# Tuning a minibinder against a 4-vinyl reductase domain

The target is a 4-vinyl reductase (4VR) domain-containing protein from a Candidatus Lokiarchaeota archaeon.

Target sequence: MSDTKALGKSINSIIEAFTSDKLAEDLIEESFGSEIQPNEYYPVDAFLGALEKIEKEYGELVLKSVGKNVMKHAAWPSNINDLESVLKSIDQAYQMNHQPSDPSVIGSYKFEKIDDDSYTITADNPYPCQFDLGLIEGAAKSFDKAARIDHKEGLCRKRGDNKCVYEIETIKL

Starting binder: NSSSSSSELALSVISKFSSVIRALASFLRAVEEFEEAEDDDDGDEVDEDGRTAKERLEMNATMLMAAIDDFGDAIIVFLAS

Predicted starting complex, target first:
């Protein structure tokens, strides 16, 4: 969406993925033309371009690290304090970190509980799958858990579907 | 029986270990290139993508660390299963 924007705090996770200030500065300059202020909004298309460049130049695993860093730096209210509540709240946090805050425009991360420690998340937004895997794994890691994620076969945006479905089993460490 | 799930986790661990080994080899080559560029006072030379030897070393370090982290997470899931 050409007019949609993302919060700079979410974009700054790109910086956290690199071991070099120089490489992070270069990527930010190429993608946004300026430094990123945490409380300002920037075009989603520029952010997606930065993520695509990370994937092409550094590989999928570095892109997944970016997703983990987004979760590492996410600020949750004190009443959202366990893994299930965080996974349930990803969609609201997604909406709050984008402008307009409207799922018909920016998509969503729809949560469903299947059983204790078993969930699905459905992503019909423009963000890449490895980034999503990083978000879920990072959330689990923040609560001393591991996430076993099955990217549901037959439903994947990389294959031309309009959404991805992640089946998640959480494991207490 | 549930053995297929354990087999899938074990294959994931093995695959991710292989990725670490490949990333390590690439990193060590980048170290060699960086040391040669420093010895030859060629640190400002760039490759066809516009990157110096130091920048390529830093990129390879980033990729190796991501592979190690991913491998470690796979081990934890496997052992907890």
């Amino acid at each position: 969406m050409s007019d949609t924007k993302a919060l700079g705090k979410s974009i700054n996770s790109i910086i956290e993925a690199f071991t070099s200030d120089k490489l992070a500065e270069d990527l930010i300059e190429e993608s946004f033309g300026s430094e990123i202020q945490p409380n300002e909004y920037y075009p989603v298309d520029a952010f997606l371009g930065a993520l695509e460049k990370i994937e092409k130049e550094y590989g999928e695993l570095v892109l997944k690290s970016v997703g983990k860093n987004v979760m590492k730096h996410a600020a949750w209210p004190s009443n959202i304090n366990d893994l299930e509540s965080v996974l349930k709240s990803i969609d609201q946090a997604y909406q709050m970190n984008h402008q307009p805050s409207d799922p018909s425009v920016i998509g969503s991360y729809k949560f469903e509980k299947i059983d204790d420690d078993s969930y699905t998340i459905t992503a019909d937004n423009p963000y890449p799958c490895q980034f999503d895997l990083g978000l879920i794994e990072g959330a689990a890691k923040s609560f001393d858990k591991a996430a076993r994620i099955d990217h549901k076969e037959g439903l994947c945006r990389k294959r031309g579907d309009n959404k991805c479905v992640y089946e998640i089993e959480t494991i207490k460490l | 029986n549930s053995s297929s799930s354990s087999s899938e986790l074990a294959l994931s661990v093995i695959s991710k270990f292989s990725s670490v080994i490949r990333a390590l080899a690439s990193f060590l080559r980048a170290v060699e290139e960086f040391e040669e560029a420093e010895d030859d006072d060629d640190g400002d030379e760039v490759d066809e993508d516009g990157r110096t030897a130091k920048e390529r070393l830093e990129m390879n370090a980033t990729m190796l660390m991501a592979a190690i982290d991913d491998f470690g997470d796979a081990i934890i899931v496997f052992l907890a299963s």

Every structure and binding outcome here is a computational prediction, and none has been measured.

## Trial 1

What is the net effect on binding when the starting binder gains the mutations E8R and I76E?

A large predicted gain. On the binder's second helix, I76 rests against target L173, whereas E76 forms a salt bridge with target K141. Binder D69 loses its own bridge to that lysine. Position 8, on the first helix, makes no stable contact before or after. The new charge pair is a plausible cause, though the two mutations are not tested separately. This variant becomes the parent sequence.

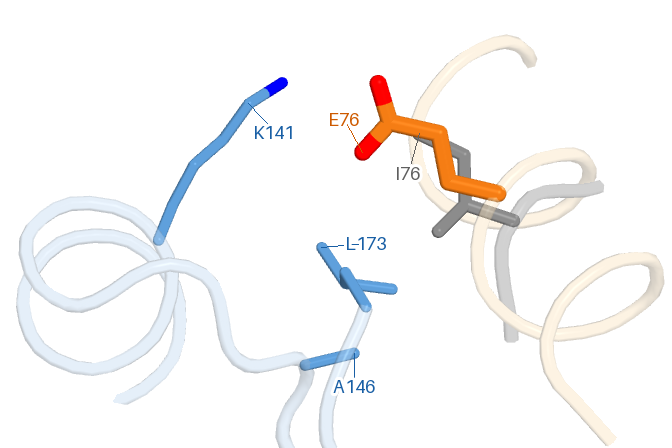
I76E beside target K141, A146 and L173, with the old side chain gray, the new one orange and target residues blue. Each close-up shows one of several predicted models, with close polar atoms joined by dashes; the discussion ignores those that don't recur across predictions.

## Trial 2

Up, down, or flat: binding after E58R, D69F and D70L?

Sharply down in the prediction, with no reliable bound arrangement. In the parent, binder E58 hydrogen-bonds to target S20, while D69 and D70 pair with target K68 and K64. Phenylalanine and leucine cannot form such pairs, so putting both beside the lysines may be costly. The charge reversal at 58 could also contribute. The parent stays.

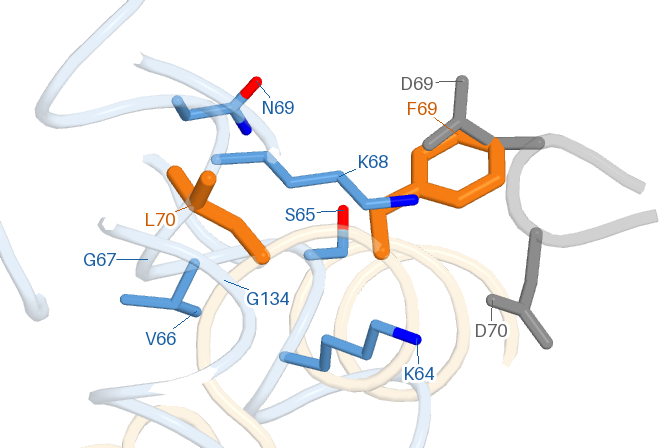
D70L and D69F, overlaid on the parent's pose, near target K64, S65 and K68.

## Trial 3

What do S18R and D70N do to the interaction with the target?

Nothing notable; the modelled interaction holds. Binder N70 still lies against target L61 and trades the salt bridge with target K64 for a hydrogen bond. It also sheds a like-charge approach to target E137, and binder K16 no longer sits close to K64. These changes may offset one another. Position 18 has no lasting target contact either way. Neither mutation is kept.

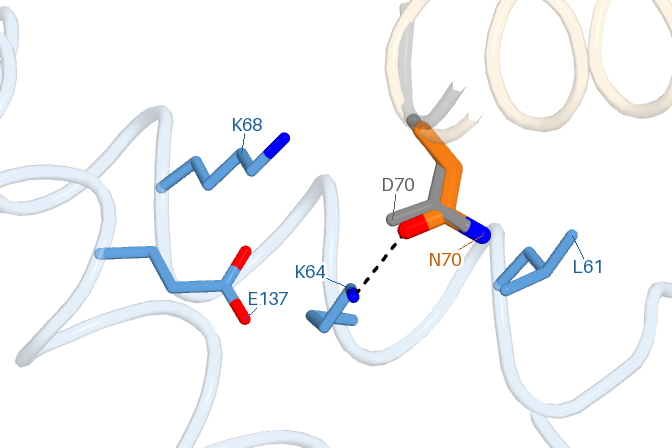
D70N among target L61, K64, K68 and E137.

## Trial 4

What is the net effect of altering the parent sequence to give the E58G, M59L, M63F variant?

A large predicted loss, and the complex can no longer be modelled with confidence. In the parent, both methionines lean on target Y58, and M63 also reaches target V62. Leucine and phenylalanine are hydrophobic too, but may fit this patch less well than flexible methionine. Glycine at 58 removes the side chain that bonds to target S20 and tends to destabilize helices. The parent is unchanged.

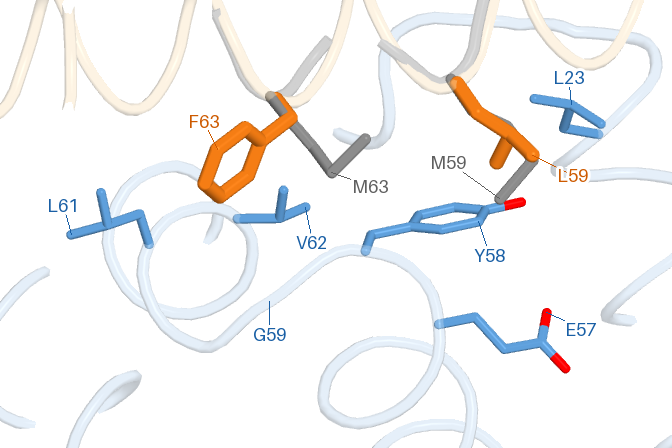
M63F and M59L near target L23, Y58, L61 and V62.

## Trial 5

Does binding go up, go down or stay flat after M59F, T62N and D70Q?

It is predicted to fall steeply, leaving no dependable pose. Binder T62 does two jobs in the parent, hydrogen-bonding to target T19 and nestling against target T19, Y58 and V62. Asparagine can form hydrogen bonds but lacks threonine's methyl group. Meanwhile, F59 puts a rigid ring beside target Y58, and Q70 gives up the charge that pairs with target K64. Any of these could matter, and all are dropped.

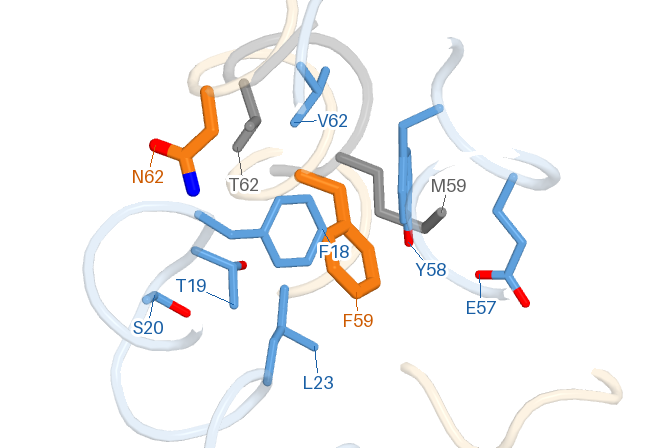
T62N and M59F near target F18, T19, Y58 and V62.

## Trial 6

How do L9F, E55D and M59F affect the interaction?

They loosen it, according to the prediction. Binder L9 only grazes target R148, whereas F9 lies against both R148 and I171. F59 adds target L23 to its contact with target Y58. The shorter D55 keeps a salt bridge with target K22 and avoids target D26, but no longer reaches L23. The contacts do not readily explain the loss, so extra hydrophobic contact is no guarantee of improvement. The parent stands.

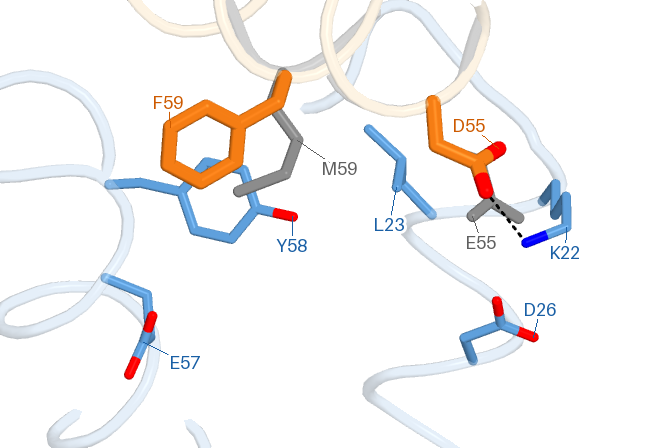
M59F and E55D near target K22, L23, D26 and Y58.

## Trial 7

What is the net effect on binding of R51I with M59F?

A large computed loss. R51, in the binder's loop, forms a salt bridge with target E57, while I51 finds no stable partner. F59 still touches target Y58, but binder T62 loses its contact with that tyrosine. Both the missing charge pair and disturbed packing around the new ring are plausible causes. The parent is retained.

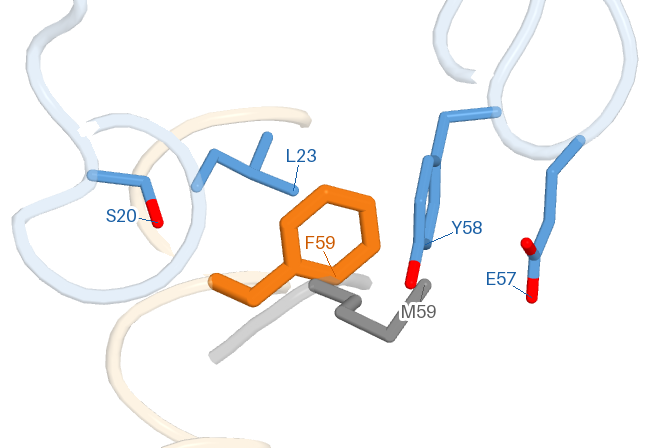
M59F near target S20, L23, E57 and Y58.

## Trial 8

Up, down, or flat: binding after V31R, K54L and L79A?

Far down in the prediction, with no trustworthy placement on the target. None of these helical binder positions holds a target contact in the parent, so the contacts offer no explanation. Charging a valine position and trimming a leucine might disturb the binder's own fold. The mutations are discarded.

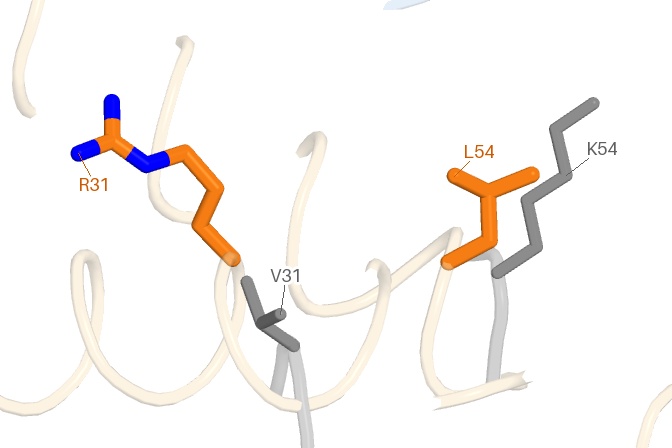
V31R and K54L, overlaid on the parent's pose, with no target residue near enough to draw.

## Trial 9

What do A67L and D69M do to the interaction?

Little; predicted binding holds. Binder A67 only brushes target L61, and the larger L67 settles against it. M69 gives up the salt bridge with target K68 and gains nothing in its place. A gain and a loss may cancel, or both may be minor. Either way, the acid at 69 appears dispensable in this setting. The parent stays.

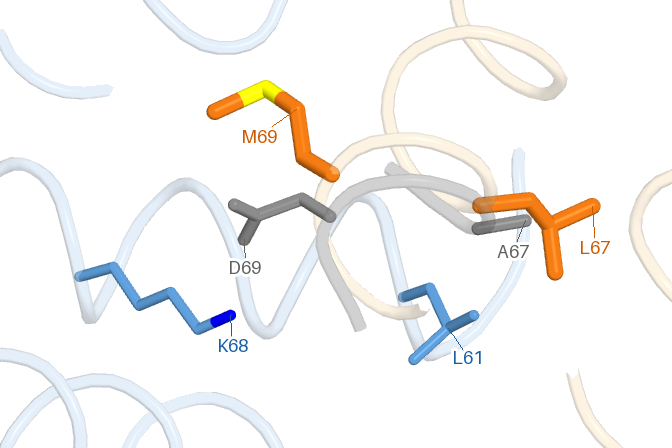
A67L and D69M beside target L61 and K68.

## Trial 10

What is the net effect of altering the parent sequence with K16S, M65R and D70N?

A net gain in predicted binding. Binder M65 has no stable target contact, but R65 hydrogen-bonds to the backbone of target E16, A17 and F18 and rests on target T19. Arginine's long reach and multiple donors suit such a run of backbone carbonyls.

S16 removes a positive charge near target K64, N70 hydrogen-bonds to that lysine in place of a salt bridge, and binder L9 now leans on target R148. Trial 3 has similar changes around K64 without a gain, which suggests, without proving, that R65 matters most. This variant is the new parent sequence.

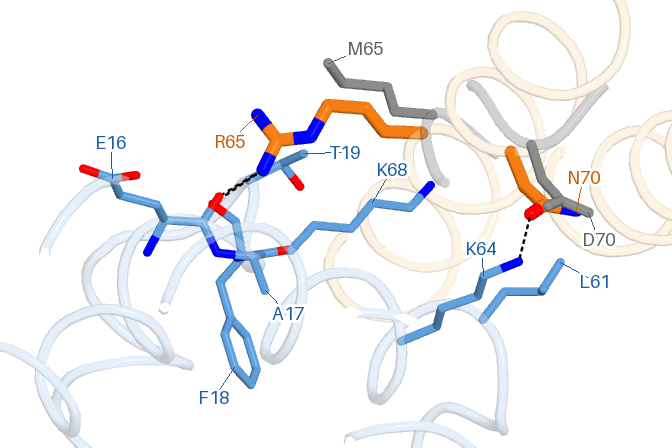
D70N and M65R with target E16, A17, F18, T19, L61 and K64.

## Trial 11

Does binding rise, fall or stay flat after R8F, R65Q and E76K?

It falls in the prediction. In this parent, binder R8 pairs with target D150 and lies along target R148 despite their like charges; F8 merely skims R148. Q65 loses all of the arginine's backbone hydrogen bonds and its contact with target T19. E76, only lightly touching target K141 here, becomes a lysine resting on target L173. The loss is consistent with useful roles for both arginines, though it isolates neither. The parent is kept.

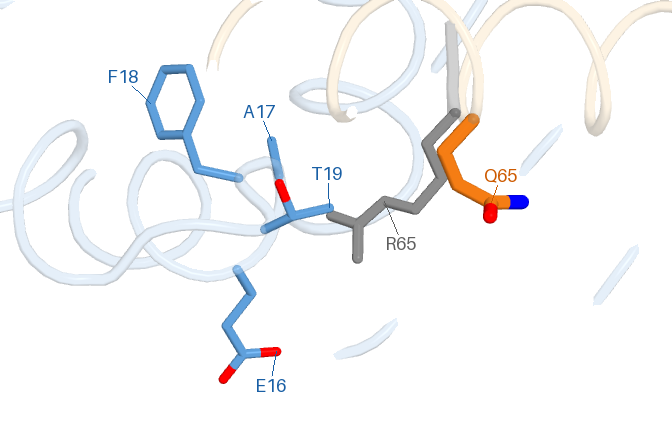
R65Q beside target E16, A17, F18 and T19.

## Trial 12

What do L9N and D73T do to the interaction with the target?

They are predicted to loosen it greatly, and no convincing complex emerges. In the parent, binder D73 bridges both target K68 and K141, although target E137 is also close. Neutral threonine cannot make those charge pairs. N9 puts a polar amide where leucine lies against target R148. Either loss could unseat the binder, and neither mutation is adopted.

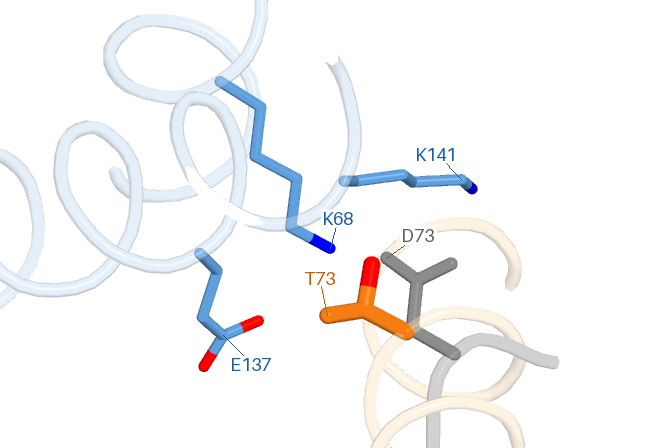
D73T, overlaid on the parent's pose, near target K68, E137 and K141.

## Trial 13

What is the net effect on binding of M59F with A80E?

A large predicted loss, with the bound pose left uncertain. Binder M59 lies on target L23 and Y58 in the parent, and A80 just reaches target A146, I171 and L173. Glutamate would bring bulk and charge to that nonpolar patch. M59F again accompanies a loss, but since it is never tried alone, its share is unknown. The parent stands.

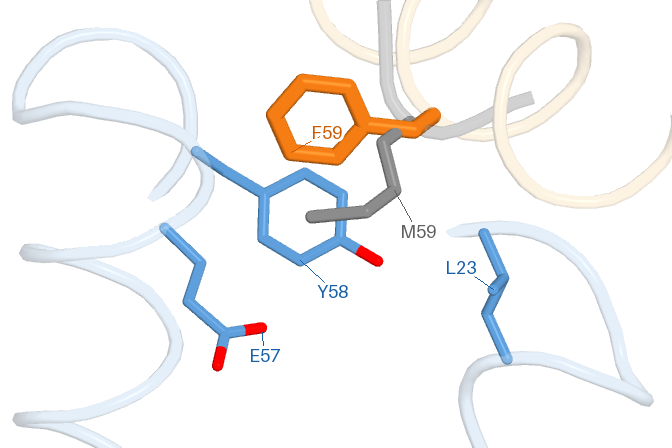
M59F beside target L23, E57 and Y58.

## Trial 14

Up, down, or flat: binding after E58Y and V77L?

Flat, as modelled. Binder Y58 keeps the glutamate's contacts with target S20 and L23, trading a hydrogen bond to S20 for a backbone one with target T19. L77 extends the valine's contact with target I171 to A146 and A147, and binder A61 now touches T19. Both positions seem to accept larger side chains without a clear benefit. The parent is unchanged.

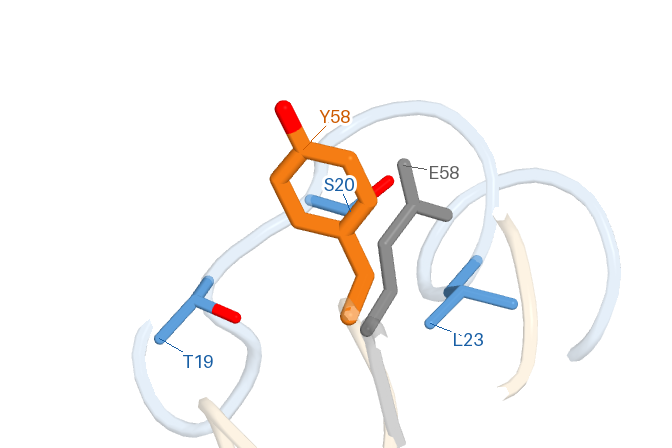
E58Y near target T19, S20 and L23.

## Trial 15

How do S5L, E55R and V77A affect the interaction?

They tighten it in the prediction. Binder E55 only grazes target K22 and L23, whereas R55 rests on L23 and forms a salt bridge with target D26. S5 just reaches target R148, while L5 lies against both R148 and E169. A77 exchanges firm contact with target I171 for light touches on A146, I171 and L173.

The first helix also engages more fully: binder R8 pairs with target E169, L9 reaches I171, and S12 hydrogen-bonds to R148. The smaller residue at 77 may let this helix settle closer, though no mutation can be credited alone. This variant becomes the parent sequence.

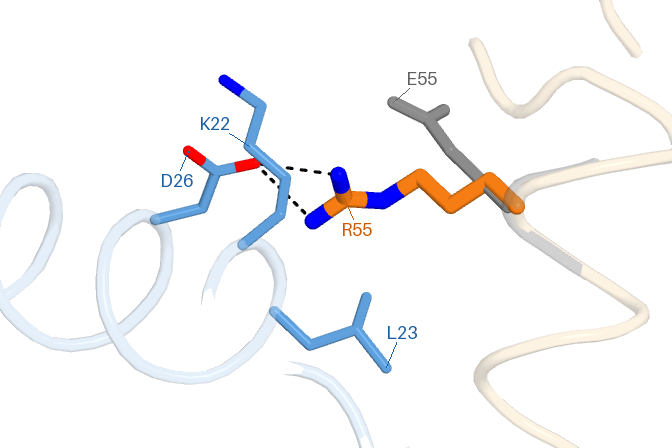
E55R beside target K22, L23 and D26.

## Trial 16

What is the net effect of altering the parent sequence to give the R8N, D73P variant?

A large loss in computed binding. Binder N8 touches target R148 but forfeits the salt bridges with target D150 and E169, and binder S12 loses its hydrogen bond to R148. P73 gives up the bridges to target K68 and K141, only brushing K68, and proline probably distorts the second helix. A new backbone hydrogen bond from binder D69 to K68 does not appear to compensate. The parent is retained.

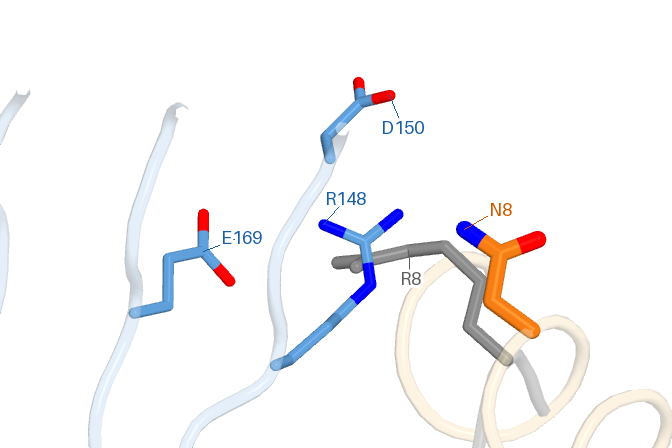
R8N near target R148, D150 and E169.

## Trial 17

Does binding go up, go down or stay flat after R8E, R55K and N70D?

It is predicted to go down, despite several new charge pairs. Binder E8 pairs with target R148 in place of D150 and E169. K55 keeps target L23 and D26 and adds a bridge to E30. D70 bridges target K64 and K68 but again approaches the like-charged E137, and binder D69 also pairs with K68.

Meanwhile, binder L9 and S12 lose their contacts with R148, and T62 loses a backbone hydrogen bond to target T19. These losses may outweigh the added salt bridges. The parent stays.

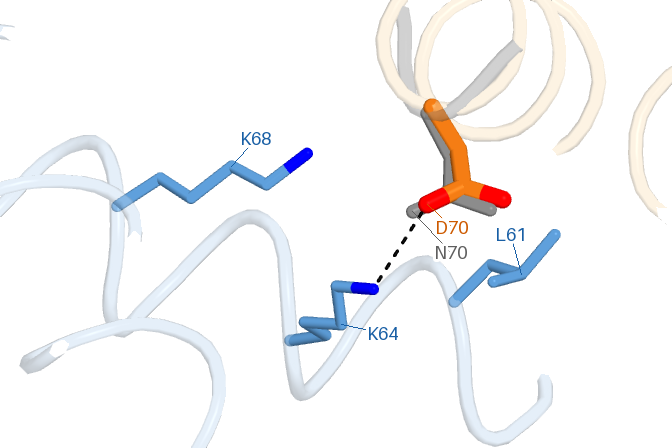
N70D beside target L61, K64 and K68.

## What the target wants

The best design is the variant from trial 15. It carries S5L, E8R, K16S, E55R, M65R, D70N, I76E and V77A, and its predicted binding is far better than that of the starting binder, with a confidently modelled interface.

Final sequence: NSSSLSSRLALSVISSFSSVIRALASFLRAVEEFEEAEDDDDGDEVDEDGRTAKRRLEMNATMLRAAIDNFGDAIEAFLAS

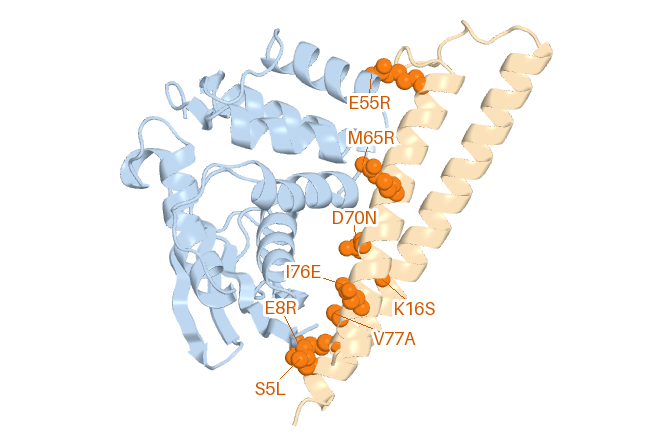
The whole final complex, with the target pale blue, the binder pale orange and side chains that differ from the start as orange spheres.

The predictions favor a second helix with a hydrophobic middle. Binder M59, T62, M63 and A66 cover target L23, Y58, L61 and V62, and T62 also hydrogen-bonds to target T19. Around this patch they favor matched polar groups: binder R51 for target E57, R55 for D26, R65 for the backbone from E16 to F18, N70 for K64, and the acids D73 and E76 for K68 and K141. On the first helix, they favor leucines at 5 and 9 and serine at 12 around target R148, with arginine at 8 reaching target D150 and E169.

Binder positions 58, 67, 69 and 77 allow some variation. The predictions argue against phenylalanine at 59, losing the acid at 73 or the arginines at 8, 51 and 65, and placing a charge at 80 beside the target's nonpolar residues. Because mutations are always tried in groups, each of these preferences is an inference.